# Substitutions in a minibinder against a Knr4/Smi1-like domain-containing protein

The target, a Knr4/Smi1-like domain-containing protein: MAFNLEEKFILQAETELEANLPVNYKAAMLENNGGEIEVSGDVWEQYPILDKSDRKRIARTCNHIITETKSCEGFRNFPSNALAIAGNGCGDQLVLLKQNSNYSDSIYIWSHETGEIDKVASDFNELTCL

The starting binder: DLWDFLDEILEKMSKNELSLEEMEKYLKELEEIIEKVDEEDKEIVEEAYNNMKRHYEKYKIKNQ

Structure prediction before any mutation:
Amino acid sequence: MAFNLEEKFILQAETELEANLPVNYKAAMLENNGGEIEVSGDVWEQYPILDKSDRKRIARTCNHIITETKSCEGFRNFPSNALAIAGNGCGDQLVLLKQNSNYSDSIYIWSHETGEIDKVASDFNELTCL
Amino acid sequence: DLWDFLDEILEKMSKNELSLEEMEKYLKELEEIIEKVDEEDKEIVEEAYNNMKRHYEKYKIKNQ
């Protein structure tokens, strides 16, 4: 089931992050705020953007990108400029990297075991949404 | 009050202000509430439970 997202909640997230999110990532989240994506032969659960429209939406989106990123702080070289956008269930994160006031279009995997960052896509629209 | 309790939990989750101990306590309380609520309210409470359960499990994995 797809959960549409009002643009104002993306703007609220960008305000809190003090940065612009990638255009194609935002377009995907407007259409489906969550869901699963396939990367490197693995299935990743996308963290939603917080949707405060009503209690049901808050309950569905309380584990959003900002809170999930905060839970990664200080762990095994998690980059201070990273935004966690999805998890694979094993602790690894798909991340966007911030440069100045913009998150780059590239998508990376951060390994919870090694702390290594590996680029897996040059743009969100290269990923397969399931 | 169920809704005040739920609103408090959801706010804490959205701000990442829950400890492991708090998550364990709230998961037990949510399980009890799910058994008692009317069918029309069950979906919202189950959503809160499921999201807290997922966050709790991820947190435990990350700290192993």
């Amino acid at each position: 089931m797809a959960f549409n997202l009002e643009e104002k909640f993306i703007l609220q997230a960008e305000t809190e992050l003090e940065a612009n999110l990638p255009v194609n990532y935002k377009a995907a989240m407007l259409e489906n705020n969550g869901g699963e994506i396939e990367v490197s032969g693995d299935v990743w659960e996308q963290y939603p953007i917080l949707d405060k429209s009503d209690r049901k939406r808050i309950a569905r989106t309380c584990n959003h990108i900002i809170t999930e990123t905060k839970s990664c702080e200080g762990f095994r070289n998690f980059p201070s400029n990273a935004l966690a956008i999805a998890g694979n269930g094993c602790g690894d994160q798909l991340v966007l990297l911030k440069q100045n006031s913009n998150y780059s279009d590239s998508i990376y995997i951060w390994s919870h075991e090694t702390g290594e960052i590996d680029k897996v896509a040059s743009d969100f629209n290269e990923l397969t949404c399931l | 009050d169920l809704w005040d309790f739920l609103d408090e939990i959801l706010e804490k989750m959205s701000k990442n202000e829950l400890s492991l101990e708090e998550m364990e306590k709230y998961l037990k309380e949510l399980e009890e509430i799910i058994e008692k609520v009317d069918e029309e309210d069950k979906e919202i409470v189950e959503e809160a439970y499921n999201n807290m359960k997922r966050h709790y499990e991820k947190y435990k994995i990350k700290n192993q």

All structures and binding outcomes here were predicted from computer models of the interface, and none was measured.

## 1. Candidate M13G/S14K

For M13G/S14K, predicted affinity declined sharply from that of the starting design, the first template. In the binder's helix 1, Met13 and Ser14 had packed against target Cys62 and made backbone hydrogen bonds to target Thr67 and His64, respectively. The candidate gave no reliable pose. Glycine removes packing and destabilizes helices, while lysine adds bulk and charge, so either could have contributed.

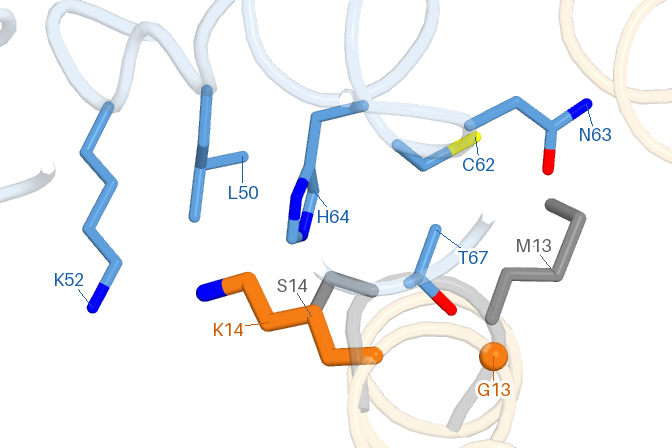
M13G/S14K laid onto the template's pose near target Cys62, His64 and Thr67, with old side chains gray, new ones orange and target residues blue. Throughout, dashed lines are the polar contacts of just the one model drawn; some don't hold up in repeat predictions, and the text doesn't count them.

## 2. Candidate L10W/S14N

Under L10W/S14N, the predicted interface became weaker. Binder Leu10 had rested on target Ile58 and Ala59, a nonpolar patch suited to leucine. Tryptophan may have crowded it, or asparagine may have fitted poorly in place of binder Ser14, but the pose was too uncertain to tell.

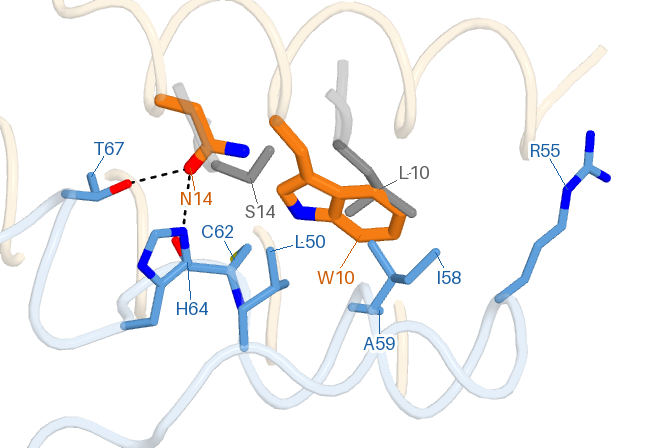
L10W/S14N beside target Ile58, Ala59, Cys62 and His64.

## 3. Candidate D7Q/I44F

For D7Q/I44F, the computed strength of binding shrank greatly. Binder Asp7 had formed a salt bridge with target Arg55, while binder Ile44, in helix 3, had lain against target Arg55 and Lys56. No dependable pose emerged. Removing a negative charge and adding a rigid ring plausibly disturbed the same basic patch.

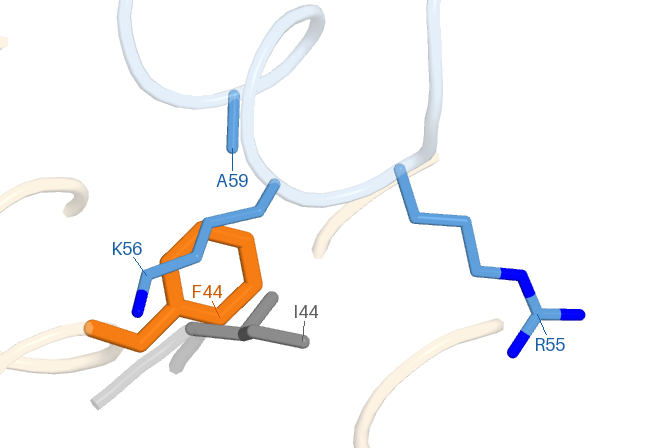
I44F beside target Arg55, Lys56 and Ala59.

## 4. Candidate M13T/N16Q

M13T/N16Q was flagged for a predicted loss of affinity. The binder's Met13 and loop residue Asn16 had both made backbone hydrogen bonds to target Thr67. The candidate could not be placed reliably. Threonine is shorter than methionine and less suited to helices, and glutamine may have altered the loop's fit.

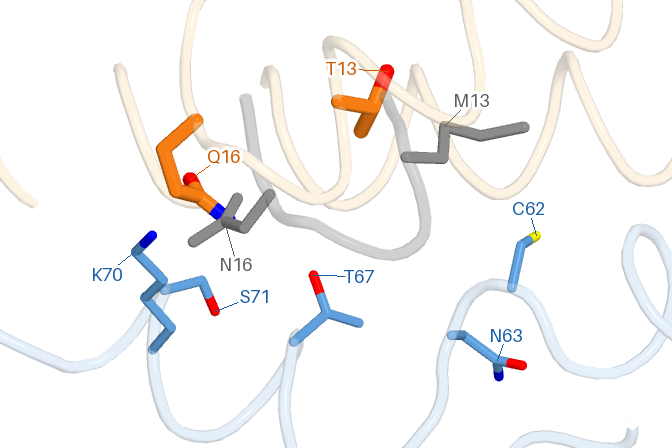
M13T/N16Q near target Cys62, Thr67 and Lys70.

## 5. Candidate S14D/N16P

S14D/N16P left the binder's modelled hold much looser than the template's, with no trustworthy pose. Aspartate put a charge where binder Ser14 had met target Cys62 and His64. Proline restricts the backbone and lacks an amide hydrogen, so it may have disrupted the loop's bond to target Thr67.

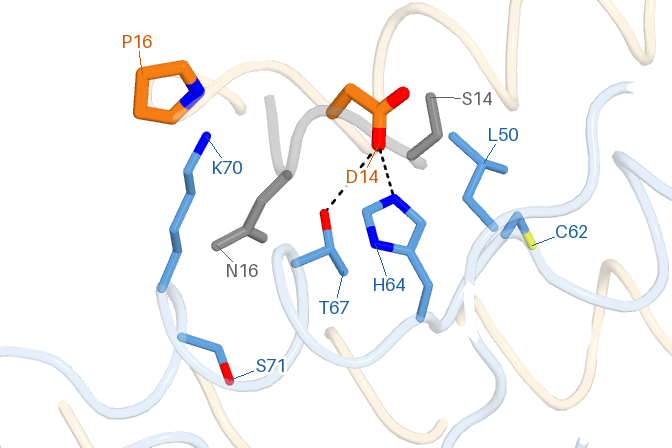
S14D/N16P near target Cys62, His64 and Thr67.

## 6. Candidate M13F/N16P

Predicted binding with M13F/N16P worsened. Phenylalanine kept binder position 13 hydrophobic, but lacked the flexibility of the methionine that had lain on target Cys62. The pose was again unresolved. Both proline candidates had lost ground, which cast suspicion on N16P without isolating it.

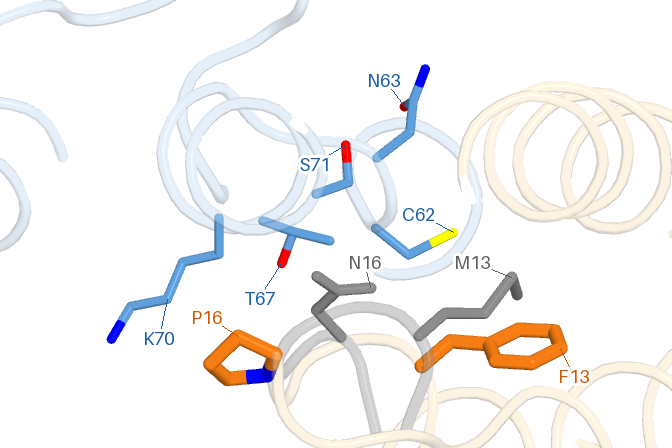
M13F/N16P near target Cys62, Asn63 and Thr67.

## 7. Candidate D7E/L27I

For D7E/L27I, predicted affinity improved, and this candidate became the template. Binder Glu7 lost the salt bridge to target Arg55, and position 27, in helix 2, had no stable target contact before or after.

Elsewhere, binder Trp3 reached target Ile58, binder Leu10 traded target Ile58 for Cys62, and binder Asn51 added a hydrogen bond to the backbone of target Arg60. Binder Met13 let go of target Cys62 and Thr67. This mixed exchange did not clearly explain the gain.

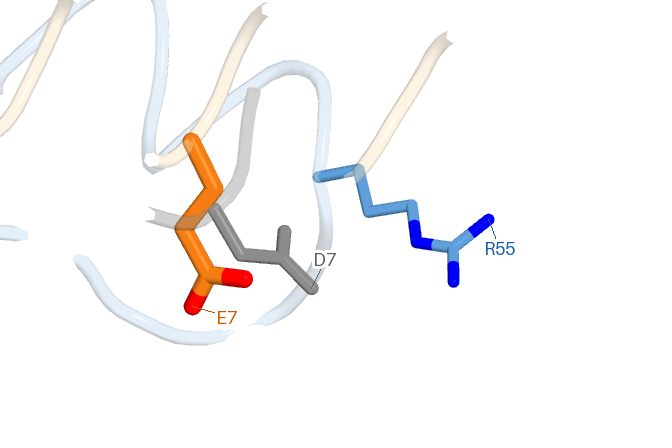
D7E beside target Arg55.

## 8. Candidate W3D/N51E

Under W3D/N51E, the modelled interface became far weaker. Binder Asp3 gained a salt bridge to target Arg55 but lacked tryptophan's packing on target Ile58. Binder Asn51 had hydrogen-bonded to the backbone of target Ala59 and Arg60, whereas glutamate bonded to target Asn63, and the binder shifted. A carboxylate cannot donate hydrogen bonds to backbone carbonyls as an amide can, which may explain part of the loss.

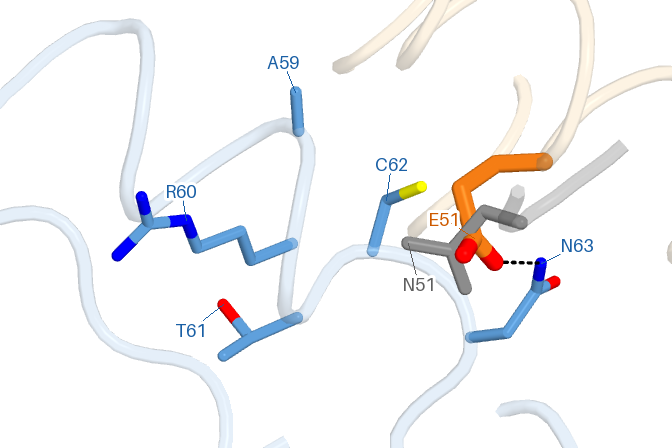
N51E among target Ala59, Arg60, Cys62 and Asn63.

## 9. Candidate L10A/S14T

For L10A/S14T, the expected strength of binding shrank sharply, and no reliable pose remained. In the template, binder Leu10 had covered target Ala59 and Cys62, while binder Ser14 had only grazed the target. Trimming leucine probably removed useful nonpolar contact, although branched threonine could also have strained the helix.

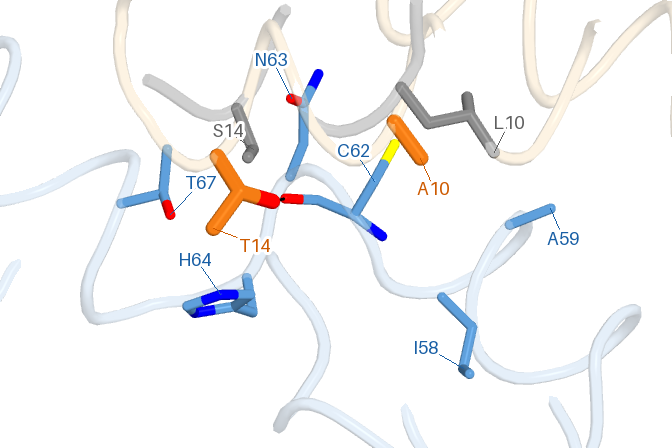
L10A/S14T near target Ala59, Cys62, Asn63 and Thr67.

## 10. Candidate M13Q/E47D

M13Q/E47D was flagged for a large predicted loss of affinity. Binder Met13 had leaned on target Asn63, and binder Glu47, in helix 3, on target Ala59 and Arg60. One side chain became polar and the other shorter. The complex could not be modelled with confidence, and the two effects could not be separated.

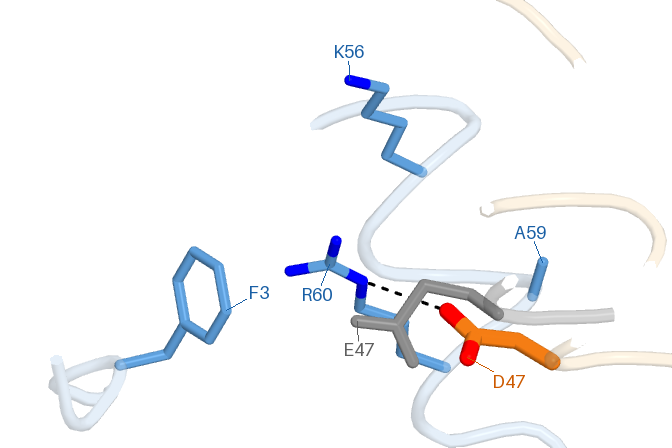
E47D near target Lys56, Ala59 and Arg60.

## 11. Candidate E7D/H55R

E7D/H55R left the binder's predicted hold much tighter, and the candidate became the template, retaining L27I. Restoring binder Asp7 restored the salt bridge to target Arg55. In helix 3, binder His55 had only brushed target Asn63, but the longer arginine hydrogen-bonded to that residue and to the backbone of target Cys62.

Helix 1 also recovered contacts with target Ile58, Cys62 and His64. Both substitutions added polar interactions, so neither could take sole credit.

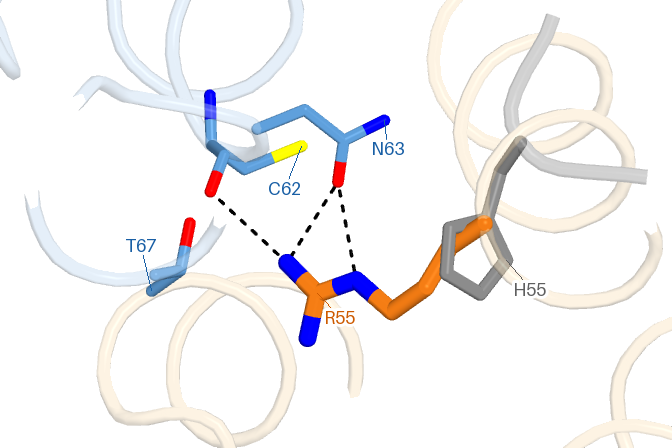
H55R beside target Cys62, Asn63 and Thr67.

## 12. Candidate E47D/K62A

Computed binding with E47D/K62A improved, and both substitutions entered the template. Binder Asp47 kept the packing on target Ala59 and Arg60 and added a salt bridge to the latter. Near the end of helix 3, binder Ala62 gave up lysine's hydrogen bonds to the backbone of target Ser71 and Glu73 but still touched target Phe75, which binder Tyr59 now also reached.

The salt bridge and aromatic packing may have outweighed the lost bonds. E47D had also appeared in candidate 10, suggesting that the loss there arose from M13Q or from the different template.

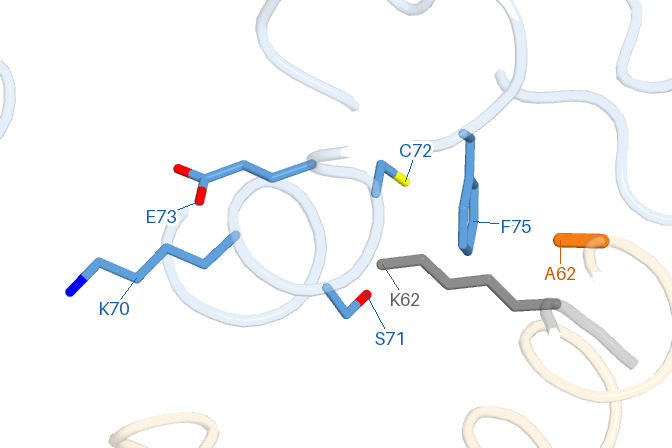
K62A near target Ser71, Glu73 and Phe75.

## 13. Candidate L10F/N51H

For L10F/N51H, predicted affinity declined. Binder Phe10 lacked leucine's contact with target Ile58. Binder His51 kept the hydrogen bond to the backbone of target Ala59 but lost the one to target Asn63, and binder Asp47 separated from target Arg60. The larger rings may have displaced neighboring contacts.

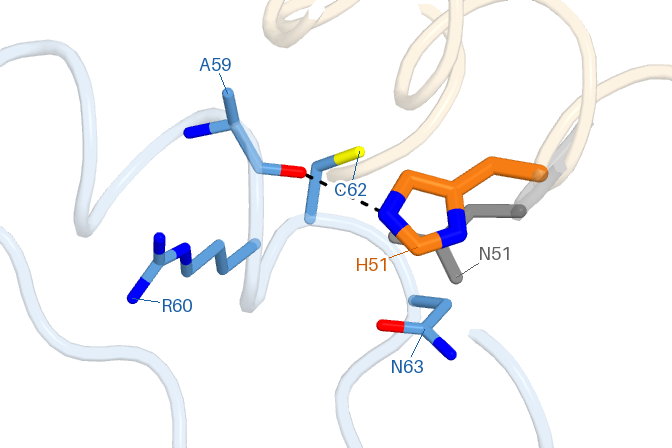
N51H among target Ala59, Arg60, Cys62 and Asn63.

## 14. Candidate L10F/D47S

Under L10F/D47S, the computed interface became much weaker. This time binder Phe10 retained leucine's partners, target Ile58, Ala59 and Cys62. Binder Ser47, short and neutral, lost both the packing and the salt bridge with target Arg60, and binder Ile44 left target Arg55. The missing charge was a likely cause, although L10F was never tested alone.

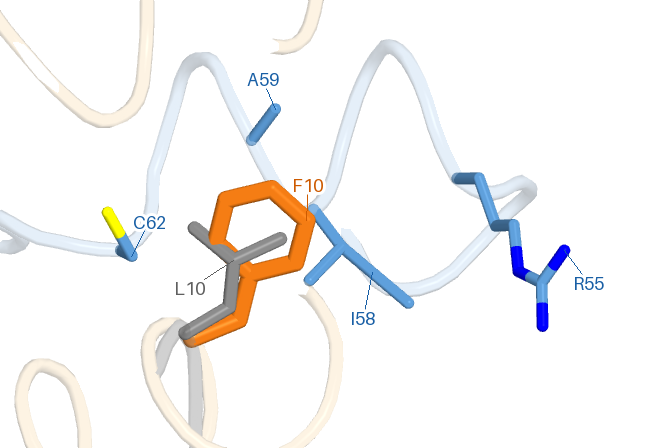
L10F beside target Arg55, Ile58, Ala59 and Cys62.

## 15. Candidate I44Q/R54Y

For I44Q/R54Y, the predicted strength of binding persisted at about the same level, and the template was kept. Binder Gln44 lay against target Arg55 and Lys56 as isoleucine had. Binder Arg54 had skimmed target Glu45, whereas tyrosine packed against and hydrogen-bonded to target Tyr47. Either the new contact added little or a cost at position 44 offset it.

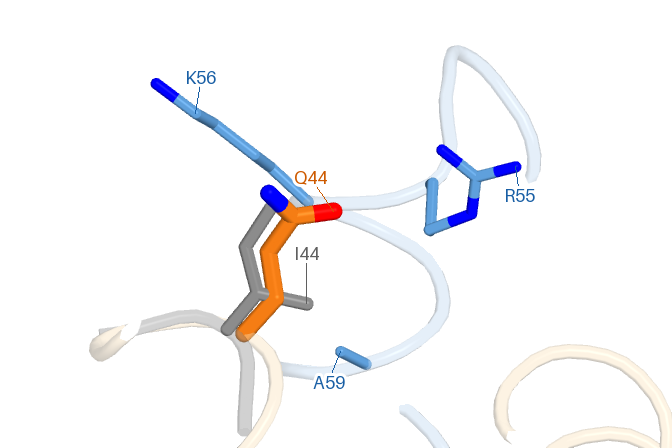
I44Q beside target Arg55, Lys56 and Ala59.

## 16. Candidate D7Y/N51F

D7Y/N51F was flagged for a steep drop in predicted affinity. Binder Tyr7 touched target Arg55 without a salt bridge, and binder Phe51 kept packing but lost the hydrogen bonds to target Ala59 and Asn63. Helix 1 also lost contacts at Leu10 and Met13. Aromatic bulk appeared to be a poor replacement for specific polar interactions.

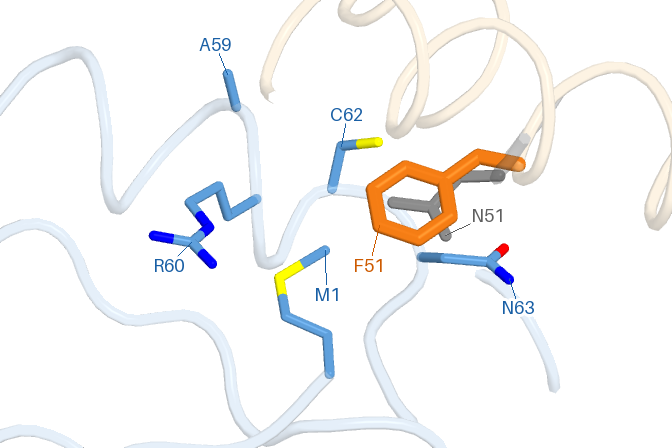
N51F among target Ala59, Arg60, Cys62 and Asn63.

## 17. Candidate N16E/A62L

N16E/A62L left the modelled hold looser than the template's. Binder Leu62 extended beyond target Phe75 to Gly91, Trp110 and His112. Binder Glu16, however, kept only target Lys70, losing the backbone hydrogen bond to target Thr67 and the packing on target Ser71. Binder Ser14 also lost a hydrogen bond to target His64. Losses around the loop may have outweighed the extra packing.

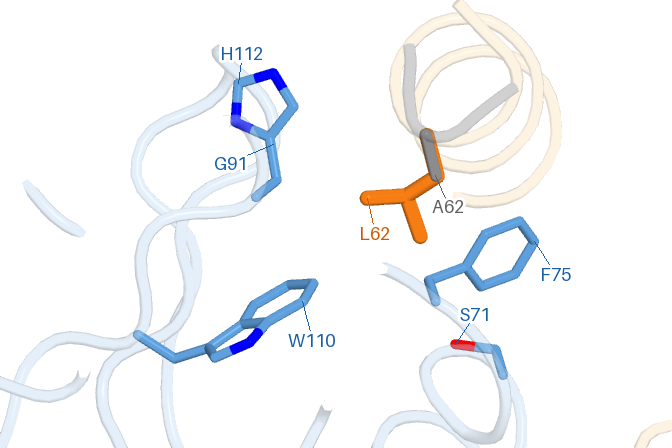
A62L near target Phe75, Gly91, Trp110 and His112.

## What the predictions favored

Candidate 12 was the best design overall. It carried L27I/E47D/H55R/K62A and was predicted to bind far better than the start, with a confidently modelled interface.

Its sequence: DLWDFLDEILEKMSKNELSLEEMEKYIKELEEIIEKVDEEDKEIVEDAYNNMKRRYEKYKIANQ

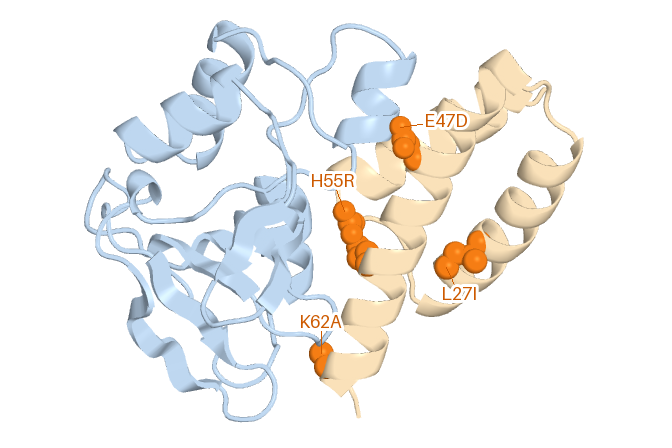
The final complex, with the target pale blue, the binder pale orange and side chains that differ from the start as orange spheres.

The predictions favored acidic side chains opposite the target's basic helix: binder Asp7 against target Arg55, binder Glu43 against target Lys56 and Arg60, and binder Asp47 against target Arg60. The binder's Trp3, Leu10, Met13 and Ile44 supplied nonpolar packing along the target from Arg55 to Cys62. Its compact polar residues Ser14, Asn16 and Asn51 supplied hydrogen bonds around target Ala59, Asn63, His64 and Thr67.

Farther along helix 3, the favored design set the long, basic binder residues Arg55 and Lys58 against target Glu68. Binder Tyr59 and the small Ala62 met target Phe75, and binder Ile61 met target Cys90 and His112.

The predictions disfavored candidates that replaced the binder's Met13, Ser14 or Asn16, made Leu10 tiny or aromatic, removed the charge at position 7 or 47, or put an acid or a ring at position 51. Because substitutions always came in pairs, these preferences remained inferences for any single position.